Nanobody design against exodeoxyribonuclease 7 small subunit

The target is the small subunit of exodeoxyribonuclease 7, a nuclease that degrades single-stranded DNA, from Colwellia psychrerythraea.

Target sequence: MAKKKLENLSFEESLNELDTIVQSLEQGELSLEESMTLFERGLNLSQLSQVKLQAAEQKVQILLDKNGTAKLTDFDSSAGES

Starting nanobody, 114 residues: DVQLQESGGGLVQAGGSLRLSCAASGSTDLIVLIGWWRQAPGKEREFVARIVLDEVTTLADSVKGRFTISIDSAENTLALQMNRLKPEDTAVYYCFARALGDYWGQGTQVTVSS

Backbone model:
């Protein structure tokens, strides 16, 4: 089945695929080649997930600074004009 | 979620050939492992063949040289070509995919008569 390129994955998709890869590796029934192929993909997904998580955390902190502590809104700038 | 639909099972004489297909739909881009498992009456389910990340193919020792597994990415189908069938290949054959969770087809009966 065709795989999305890493740059096209959302954070949730990256975590889901990473979880699936980890489960497959934990079963211990894979060949060396299969395990290395999965492990390489898993390392790339882990790095991508870390980058996306850090970006999300920064976005939340910016929103908290704008609103004190009470609100989280990702789409507010145009809606808040009125 | 992934839906798997098997086809191609049936009755065949020993020495004959049969081609199983498994059509995958849904979140097929999340599949990291897809393959075939089988269960004979009174036995535990056993591995037959798999493909990891559409790249690495592995077959069970009992079917090497007789079975071939392949993917048609355009059709999102997994195929198992079974040649030189033996009565011991008689089983229910299940398509299996690992994506977000584990998904099994309903199985297709393969019966090899002598």
């Amino acid at each position: 089945m065709a795989k999305k390129k890493l740059e096209n994955l959302s954070f949730e998709e990256s975590l889901n695929e990473l979880d699936t890869i980890v489960q497959s590796l934990e079963q211990g029934e894979l060949s060396l080649e299969e395990s290395m192929t999965l492990f390489e993909r898993g390392l790339n997904l882990s790095q991508l997930s870390q980058v996306k998580l850090q970006a999300a955390e920064q976005k939340v902190q910016i929103l908290l600074d704008k609103n004190g502590t009470a609100k989280l809104t990702d789409f507010d700038s145009s809606a808040g004009e009125s | 979620d992934v839906q798997l639909q098997e086809s191609g099972g049936g009755l065949v004489q020993a020495g004959g050939s049969l081609r199983l297909s498994c059509a995958a739909s849904g979140s097929t881009d999340l599949i990291v492992l897809i393959g075939w498992w089988r269960q004979a009456p009174g036995k535990e389910r056993e591995f037959v063949a798999r493909i990891v990340l559409d790249e690495v193919t592995t077959l069970a020792d009992s079917v090497k040289g007789r079975f071939t597994i392949s993917i048609d990415s355009a059709e999102n189908t997994l195929a198992l070509q079974m040649n030189r069938l033996k009565p011991e290949d008689t089983a229910v054959y299940y398509c299996f995919a690992r994506a977000l969770g584990d998904y099994w087809g309903q199985g297709t009966q393969v019966t090899v008569s002598s």

The target's site comprises two helical stretches, E13 to Q27 and E33 to R41, the loop between them, and an N-terminal segment beginning at M1. Numbering is sequential along each chain and follows no antibody scheme. All structures here, and all gains, losses and ties, are computational estimates rather than measurements. Every substitution is in the binder, and each design is built on and compared with the parent, the best design so far.

1. L30I/L33S changes two CDR1 leucines, the first grazing target K3 and E13, the second target L30. With these substitutions, predicted affinity holds about steady, and the parent stays. I30 packs against target E13 and E17, S33 makes no stable contact, and binder D54 trades its contacts with target M1 for a hydrogen bond to the K3 backbone. The small gains and losses may cancel.

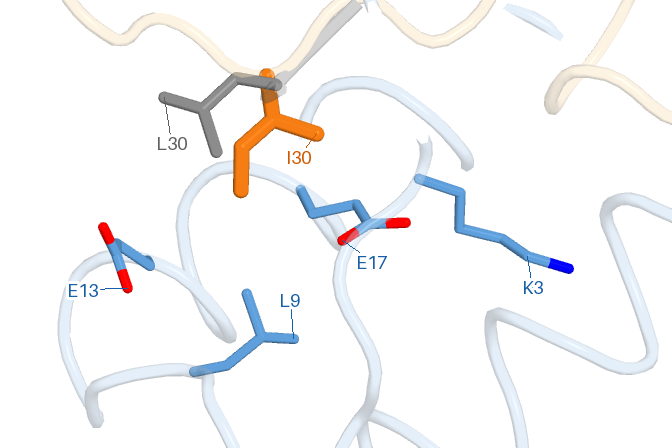
L30I near target K3, L9, E13 and E17, with the old side chain gray, the new one orange and target residues blue. Only one of the repeated predictions is pictured each time, with dashes for its possible hydrogen bonds; the text follows the consensus of the predictions, so the two can differ.

2. L33F/V52Y enlarges CDR1 L33, which grazes target L30, and CDR2 V52, which rests on target E34 and L38. The variant's predicted grip is far looser than before, and the model cannot place it reliably. A ring at 52 may be too large for a spot so close to the helix, though F33 could also contribute.

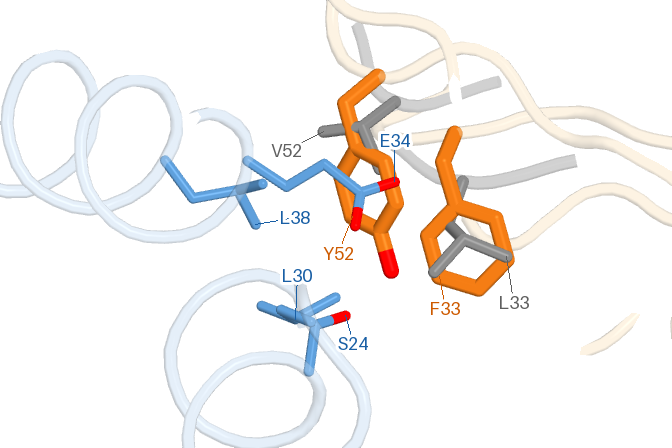
V52Y and L33F near target S24, L30, E34 and L38.

3. V32Y/L100I alters CDR1 V32, lying against target E17 and T20, and CDR3 L100, against target N16. The computed result is a loss of binding relative to the parent. No dependable complex emerges. Tyrosine may crowd the helix, but the effect of isoleucine's different branching cannot be separated out.

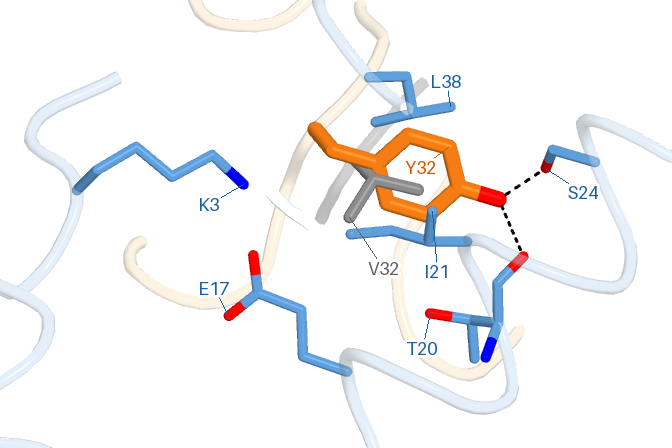
V32Y near target E17, T20, I21, S24 and L38.

4. V56H/R98L replaces CDR2 V56, seated on target E33, E34 and T37, and CDR3 R98, which leans on target T20. The pair sharply weakens predicted binding and leaves the docking uncertain. Histidine may fit poorly where compact valine sat, and losing arginine removes a positive charge facing an acidic target.

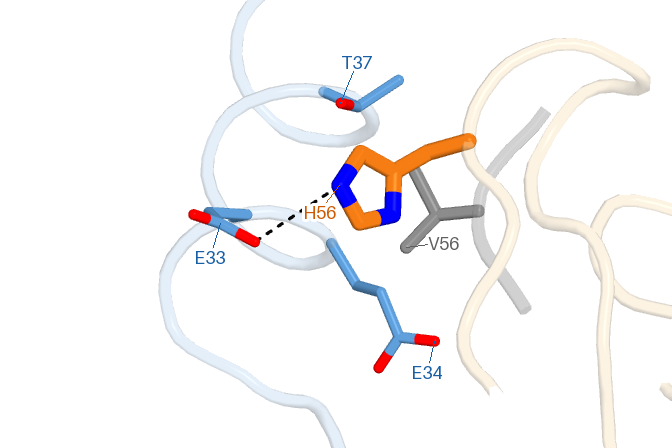
V56H near target E33, E34 and T37.

5. R50G/R98T removes two arginines. R50 in CDR2 forms a salt bridge with target E34 and a hydrogen bond to the target E29 backbone, while R98 contacts target T20. Predicted affinity falls steeply, with no trustworthy placement. Glycine can make neither of R50's side-chain interactions, a plausible cause alongside the loss of two positive charges.

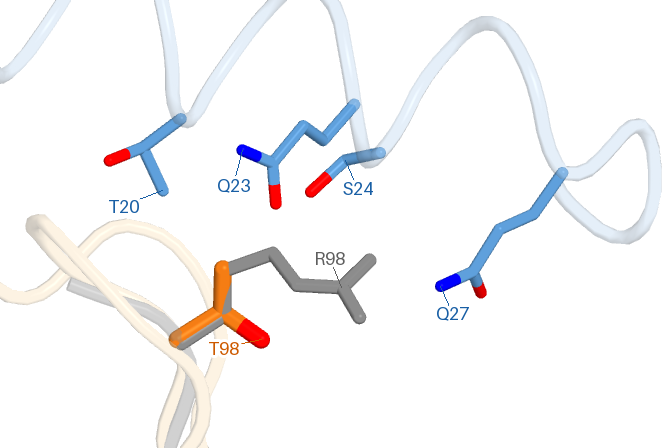
R98T, laid onto the parent's pose, near target T20, Q23, S24 and Q27.

6. L53F/D102T changes CDR2 L53, which lies across target T37, L38 and R41, and CDR3 D102, which has no lasting contact. The modelled grip is far tighter than before, and this design becomes the parent. F53 keeps those partners, reaches target K3 and forms a backbone-to-backbone hydrogen bond with target M1. Binder R50 and V52 add packing on target E34 and T37 respectively, and binder D54 shifts from target M1 to A2. The broad ring appears to link the helix with the N-terminal segment. T102 only brushes target Q27, but shedding a negative charge may also help.

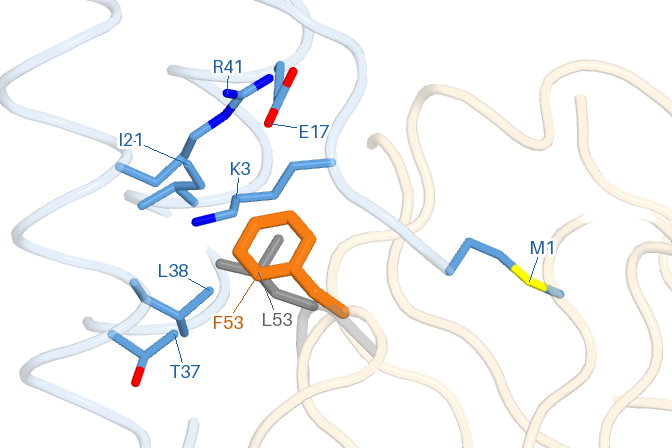
L53F near target M1, K3, T37, L38 and R41.

7. F53L/D54G restores leucine at 53, where phenylalanine spans target M1, K3, T37, L38 and R41, and removes the side chain of D54, which rests on target A2. Computed binding shows a loss against the parent. L53 retains the helix contacts but lets go of target M1 and K3, and G54 scarcely reaches M1. Hydrogen bonds from binder S73 to target A2 and binder L100 to target T20 also vanish. Smaller side chains seem to hold the N-terminal segment less well.

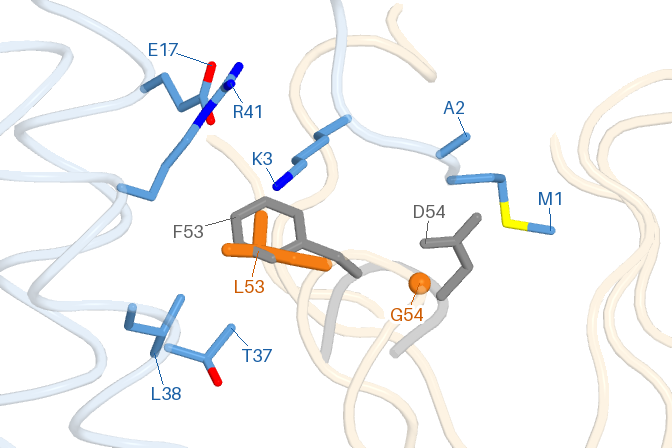
F53L and D54G near target M1, A2, K3, T37, L38 and R41.

8. L30R/F53Q puts polar residues in place of L30, now against target N16 and E17, and F53, between the target's helix and N-terminus. This greatly weakens predicted binding. R30 only skims target N16 and T20. Q53 hydrogen-bonds to target K3 and still touches T37 and L38, but loses R41 and the M1 bond. Binder D29 also loses its salt bridge to target K4. New hydrogen bonds apparently do not repay the lost packing.

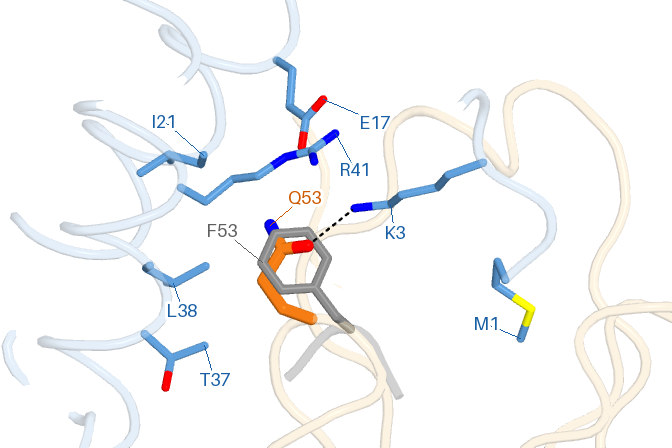
F53Q near target M1, K3, T37, L38 and R41.

9. I31F/F53L adds a ring at CDR1 I31, which contacts target M1, and removes the one at 53, bridging the target's helix and N-terminus. Predicted affinity drops heavily. F31 still meets target M1, and L53 keeps the packing partners of F53 but not its M1 hydrogen bond. Binder V32 and V52 lose target L38 and T37 respectively, and the K4 salt bridge breaks. The new ring may shift the interface, and it does not compensate for the old one.

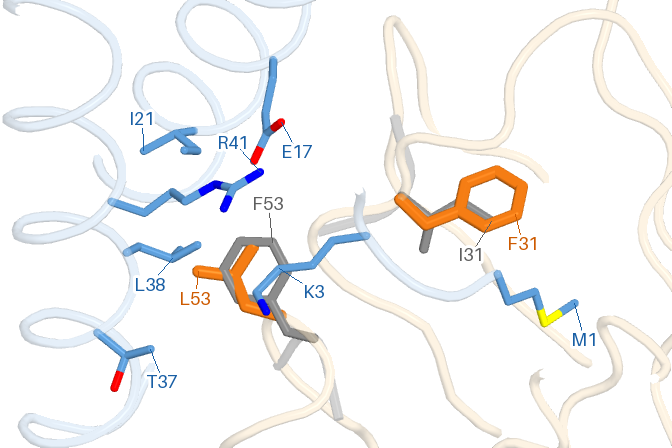
F53L and I31F near target M1, K3, T37, L38 and R41.

10. D29Y/V56F places aromatics at CDR1 D29, salt-bridged to target K4, and V56, on target E33, E34 and T37. The expected grip is much looser than before, and the binding mode is unresolved. Either substitution could contribute, but this second loss involving V56 suggests little room for a ring there.

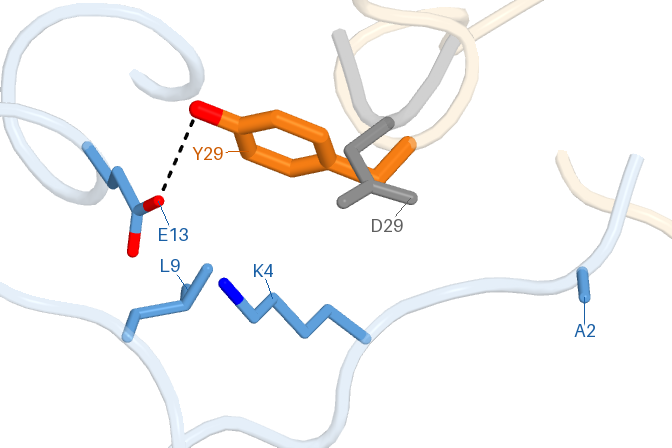
D29Y near target A2, K4, L9 and E13.

11. L30T/V56R shortens L30, against target N16 and E17, and lengthens V56, on target E33, E34 and T37. The predicted result is a large loss, with no credible complex. Arginine might seem suited to two glutamates, but position 56 may need close packing more than charge. Threonine also offers less nonpolar surface at 30.

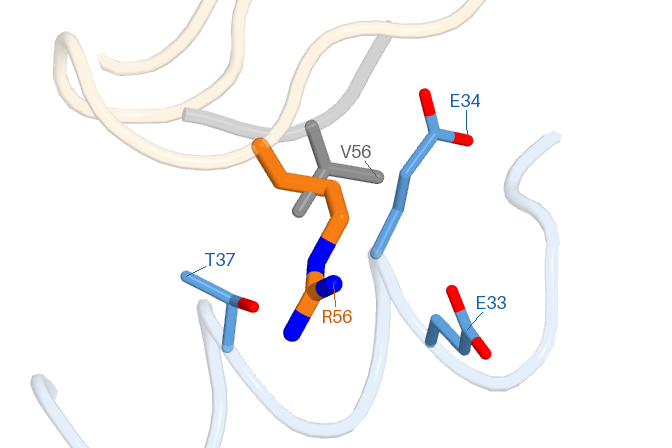
V56R near target E33, E34 and T37.

12. I31N/V32Q substitutes amides for I31, on target M1, and V32, now on target T20 and L38. The change severely weakens computed binding, and the model settles on no clear arrangement. Polar groups are probably poor partners for the methionine and leucine that these residues cover.

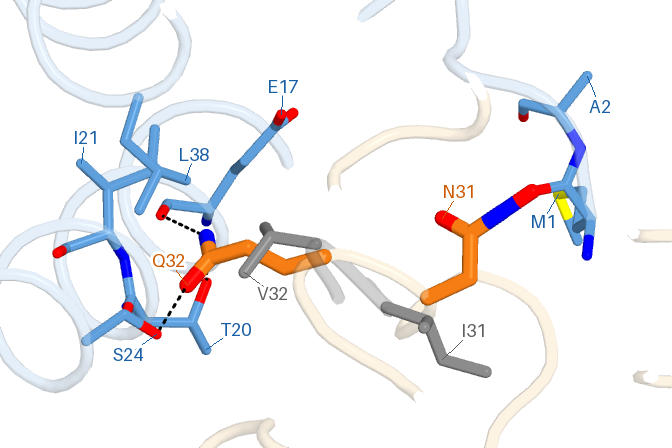
V32Q and I31N near target M1, A2, T20, I21 and L38.

13. D54G/A99G trims D54, on target A2, and CDR3 A99, in marginal contact with target T20. Predicted affinity falls a long way, and placement is unreliable. So little contact is removed that it hardly explains the result; glycines may make the two loops too flexible.

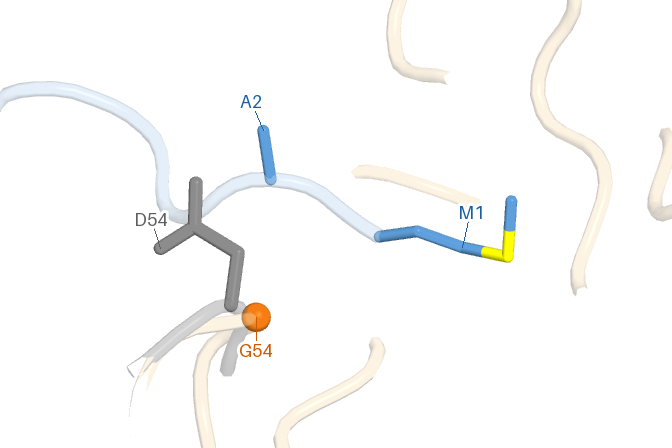
D54G near target M1 and A2.

14. L30Y/V56S enlarges L30, against target N16 and E17, and shrinks V56, on target E33, E34 and T37. The modelled grip is far looser, with no convincing docking. Serine would avoid crowding but supply little nonpolar packing, while tyrosine may be too bulky at 30.

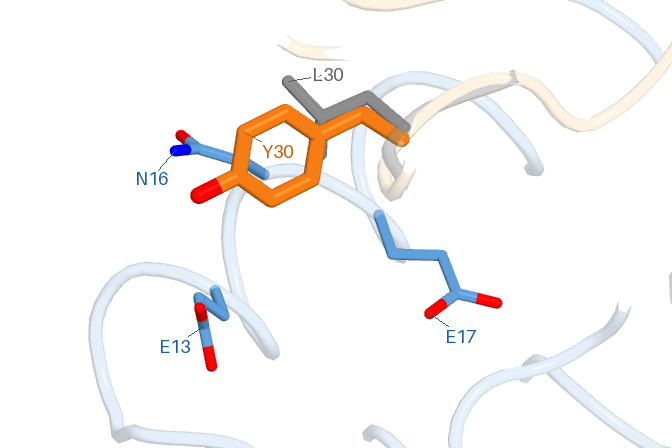
L30Y near target E13, N16 and E17.

15. R50E/V56K reverses the charge of R50, bonded to target E34 and the E29 backbone, and adds a charge at V56, on target E33, E34 and T37. Computed binding suffers a large loss, and the complex is ill defined. E50 would likely repel target E34, and lysine at 56 evidently does not make up for it.

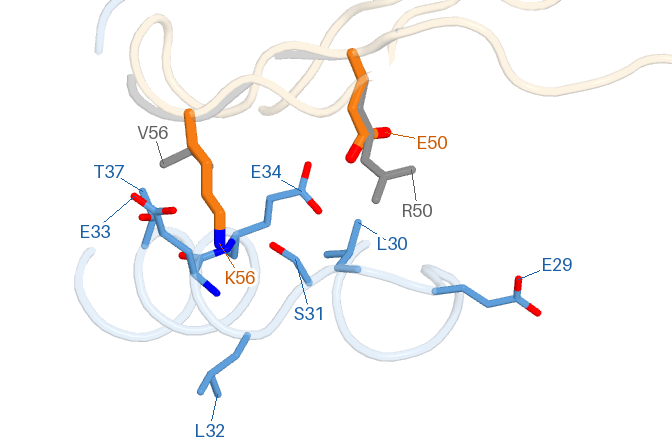
R50E and V56K, laid onto the parent's pose, near target E29, E33, E34 and T37.

16. D54L/T58Q replaces D54, on target A2, and CDR2 T58, which hydrogen-bonds to target E34. The pair greatly weakens predicted binding, leaving the geometry in doubt. Glutamine can donate a hydrogen bond but may be too long for this one, and leucine may not support the loop shape that aspartate does.

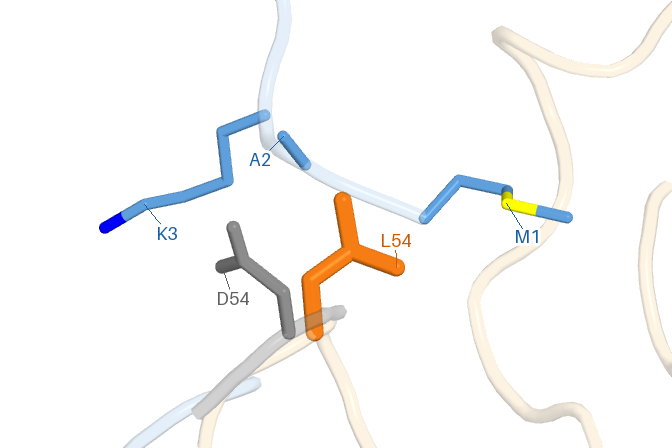
D54L, laid onto the parent's pose, near target M1, A2 and K3.

17. V52W/V56F puts large rings at two valines that together cover target E33, E34, T37 and L38. Predicted affinity falls sharply, and no reliable arrangement is found. As with earlier aromatics at these positions, the likely problem is bulk that pushes CDR2 off the helix.

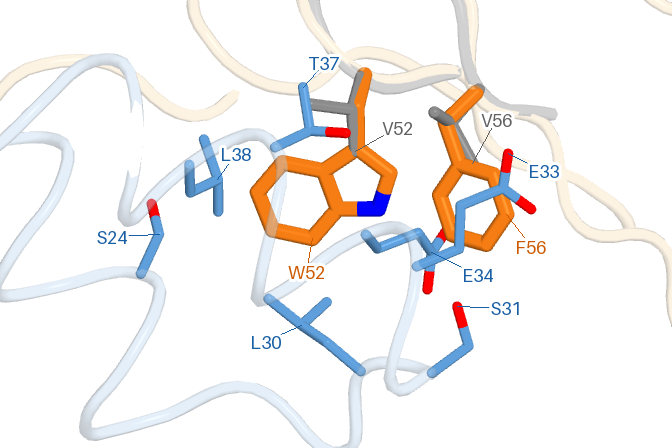
V52W and V56F, laid onto the parent's pose, near target E33, E34, T37 and L38.

18. D29Y/G101E changes D29, salt-bridged to target K4, and CDR3 G101, which grazes target Q23. The predicted grip is tighter than before, and this design becomes the parent. Y29 packs against target K4 and E13, and binder I31 gains a backbone-to-backbone hydrogen bond with target M1. E101 has no stable contact, while binder S73 loses its bond to target A2 and binder L100 its hold on target N16 and T20. Tyrosine may suit this mixed-charge spot by packing on both side chains without repelling E13, though its effect is not isolated. Its presence here points to V56F as the likelier problem in design 10.

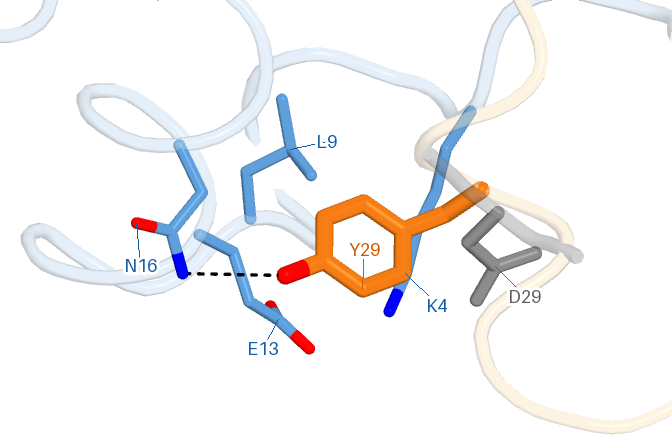
D29Y near target K4, L9, E13 and N16.

Design 18 is the best overall. It carries D29Y/L53F/G101E/D102T, is predicted to bind far better than the starting nanobody, and has a confidently modelled interface.

Final sequence: DVQLQESGGGLVQAGGSLRLSCAASGSTYLIVLIGWWRQAPGKEREFVARIVFDEVTTLADSVKGRFTISIDSAENTLALQMNRLKPEDTAVYYCFARALETYWGQGTQVTVSS

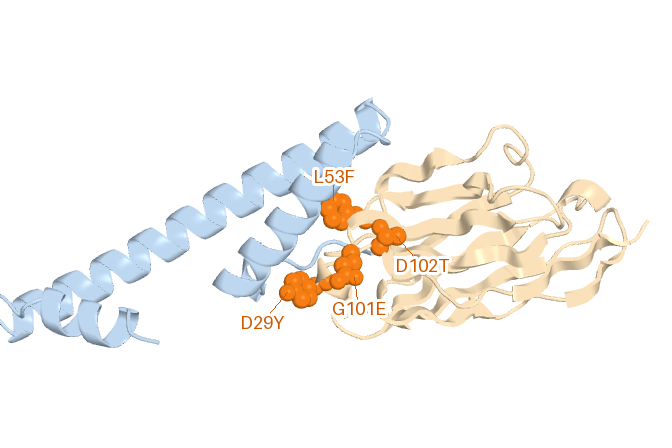
The final complex, with the target pale blue, the binder pale orange and side chains that differ from the start as orange spheres.

The predictions favor a binder that holds the target's helices and N-terminal segment together, although substitutions came in pairs and each position's preference is an inference. In CDR2, they favor compact valines at 52 and 56 against the target's E33 to L38 surface, and phenylalanine at 53, reaching from target T37, L38 and R41 to M1 and K3. Arginine at 50 and threonine at 58 supply polar bonds to target E34. Aspartate at 54 rests on target A2, and binder E55 pairs with target K3.

In CDR1, they favor tyrosine at 29 against target K4 and E13, followed by aliphatic residues: 30 on target N16 and E17, 31 on M1, and 32 on T20 and L38. In CDR3, R98 contacts target S24 and Q27, and L100 rests on target D19.

The predictions argue against aromatics at binder positions 31, 32, 52 and 56, polar or charged replacements at 30 to 32 and 56, and leucine or glutamine at 53. They also disfavor glycine or leucine at 54 and the loss of either interface arginine. Acidic as the target is, neither design that adds a positive charge at 56 improves predicted binding, so preserving close packing appears to be the better guide.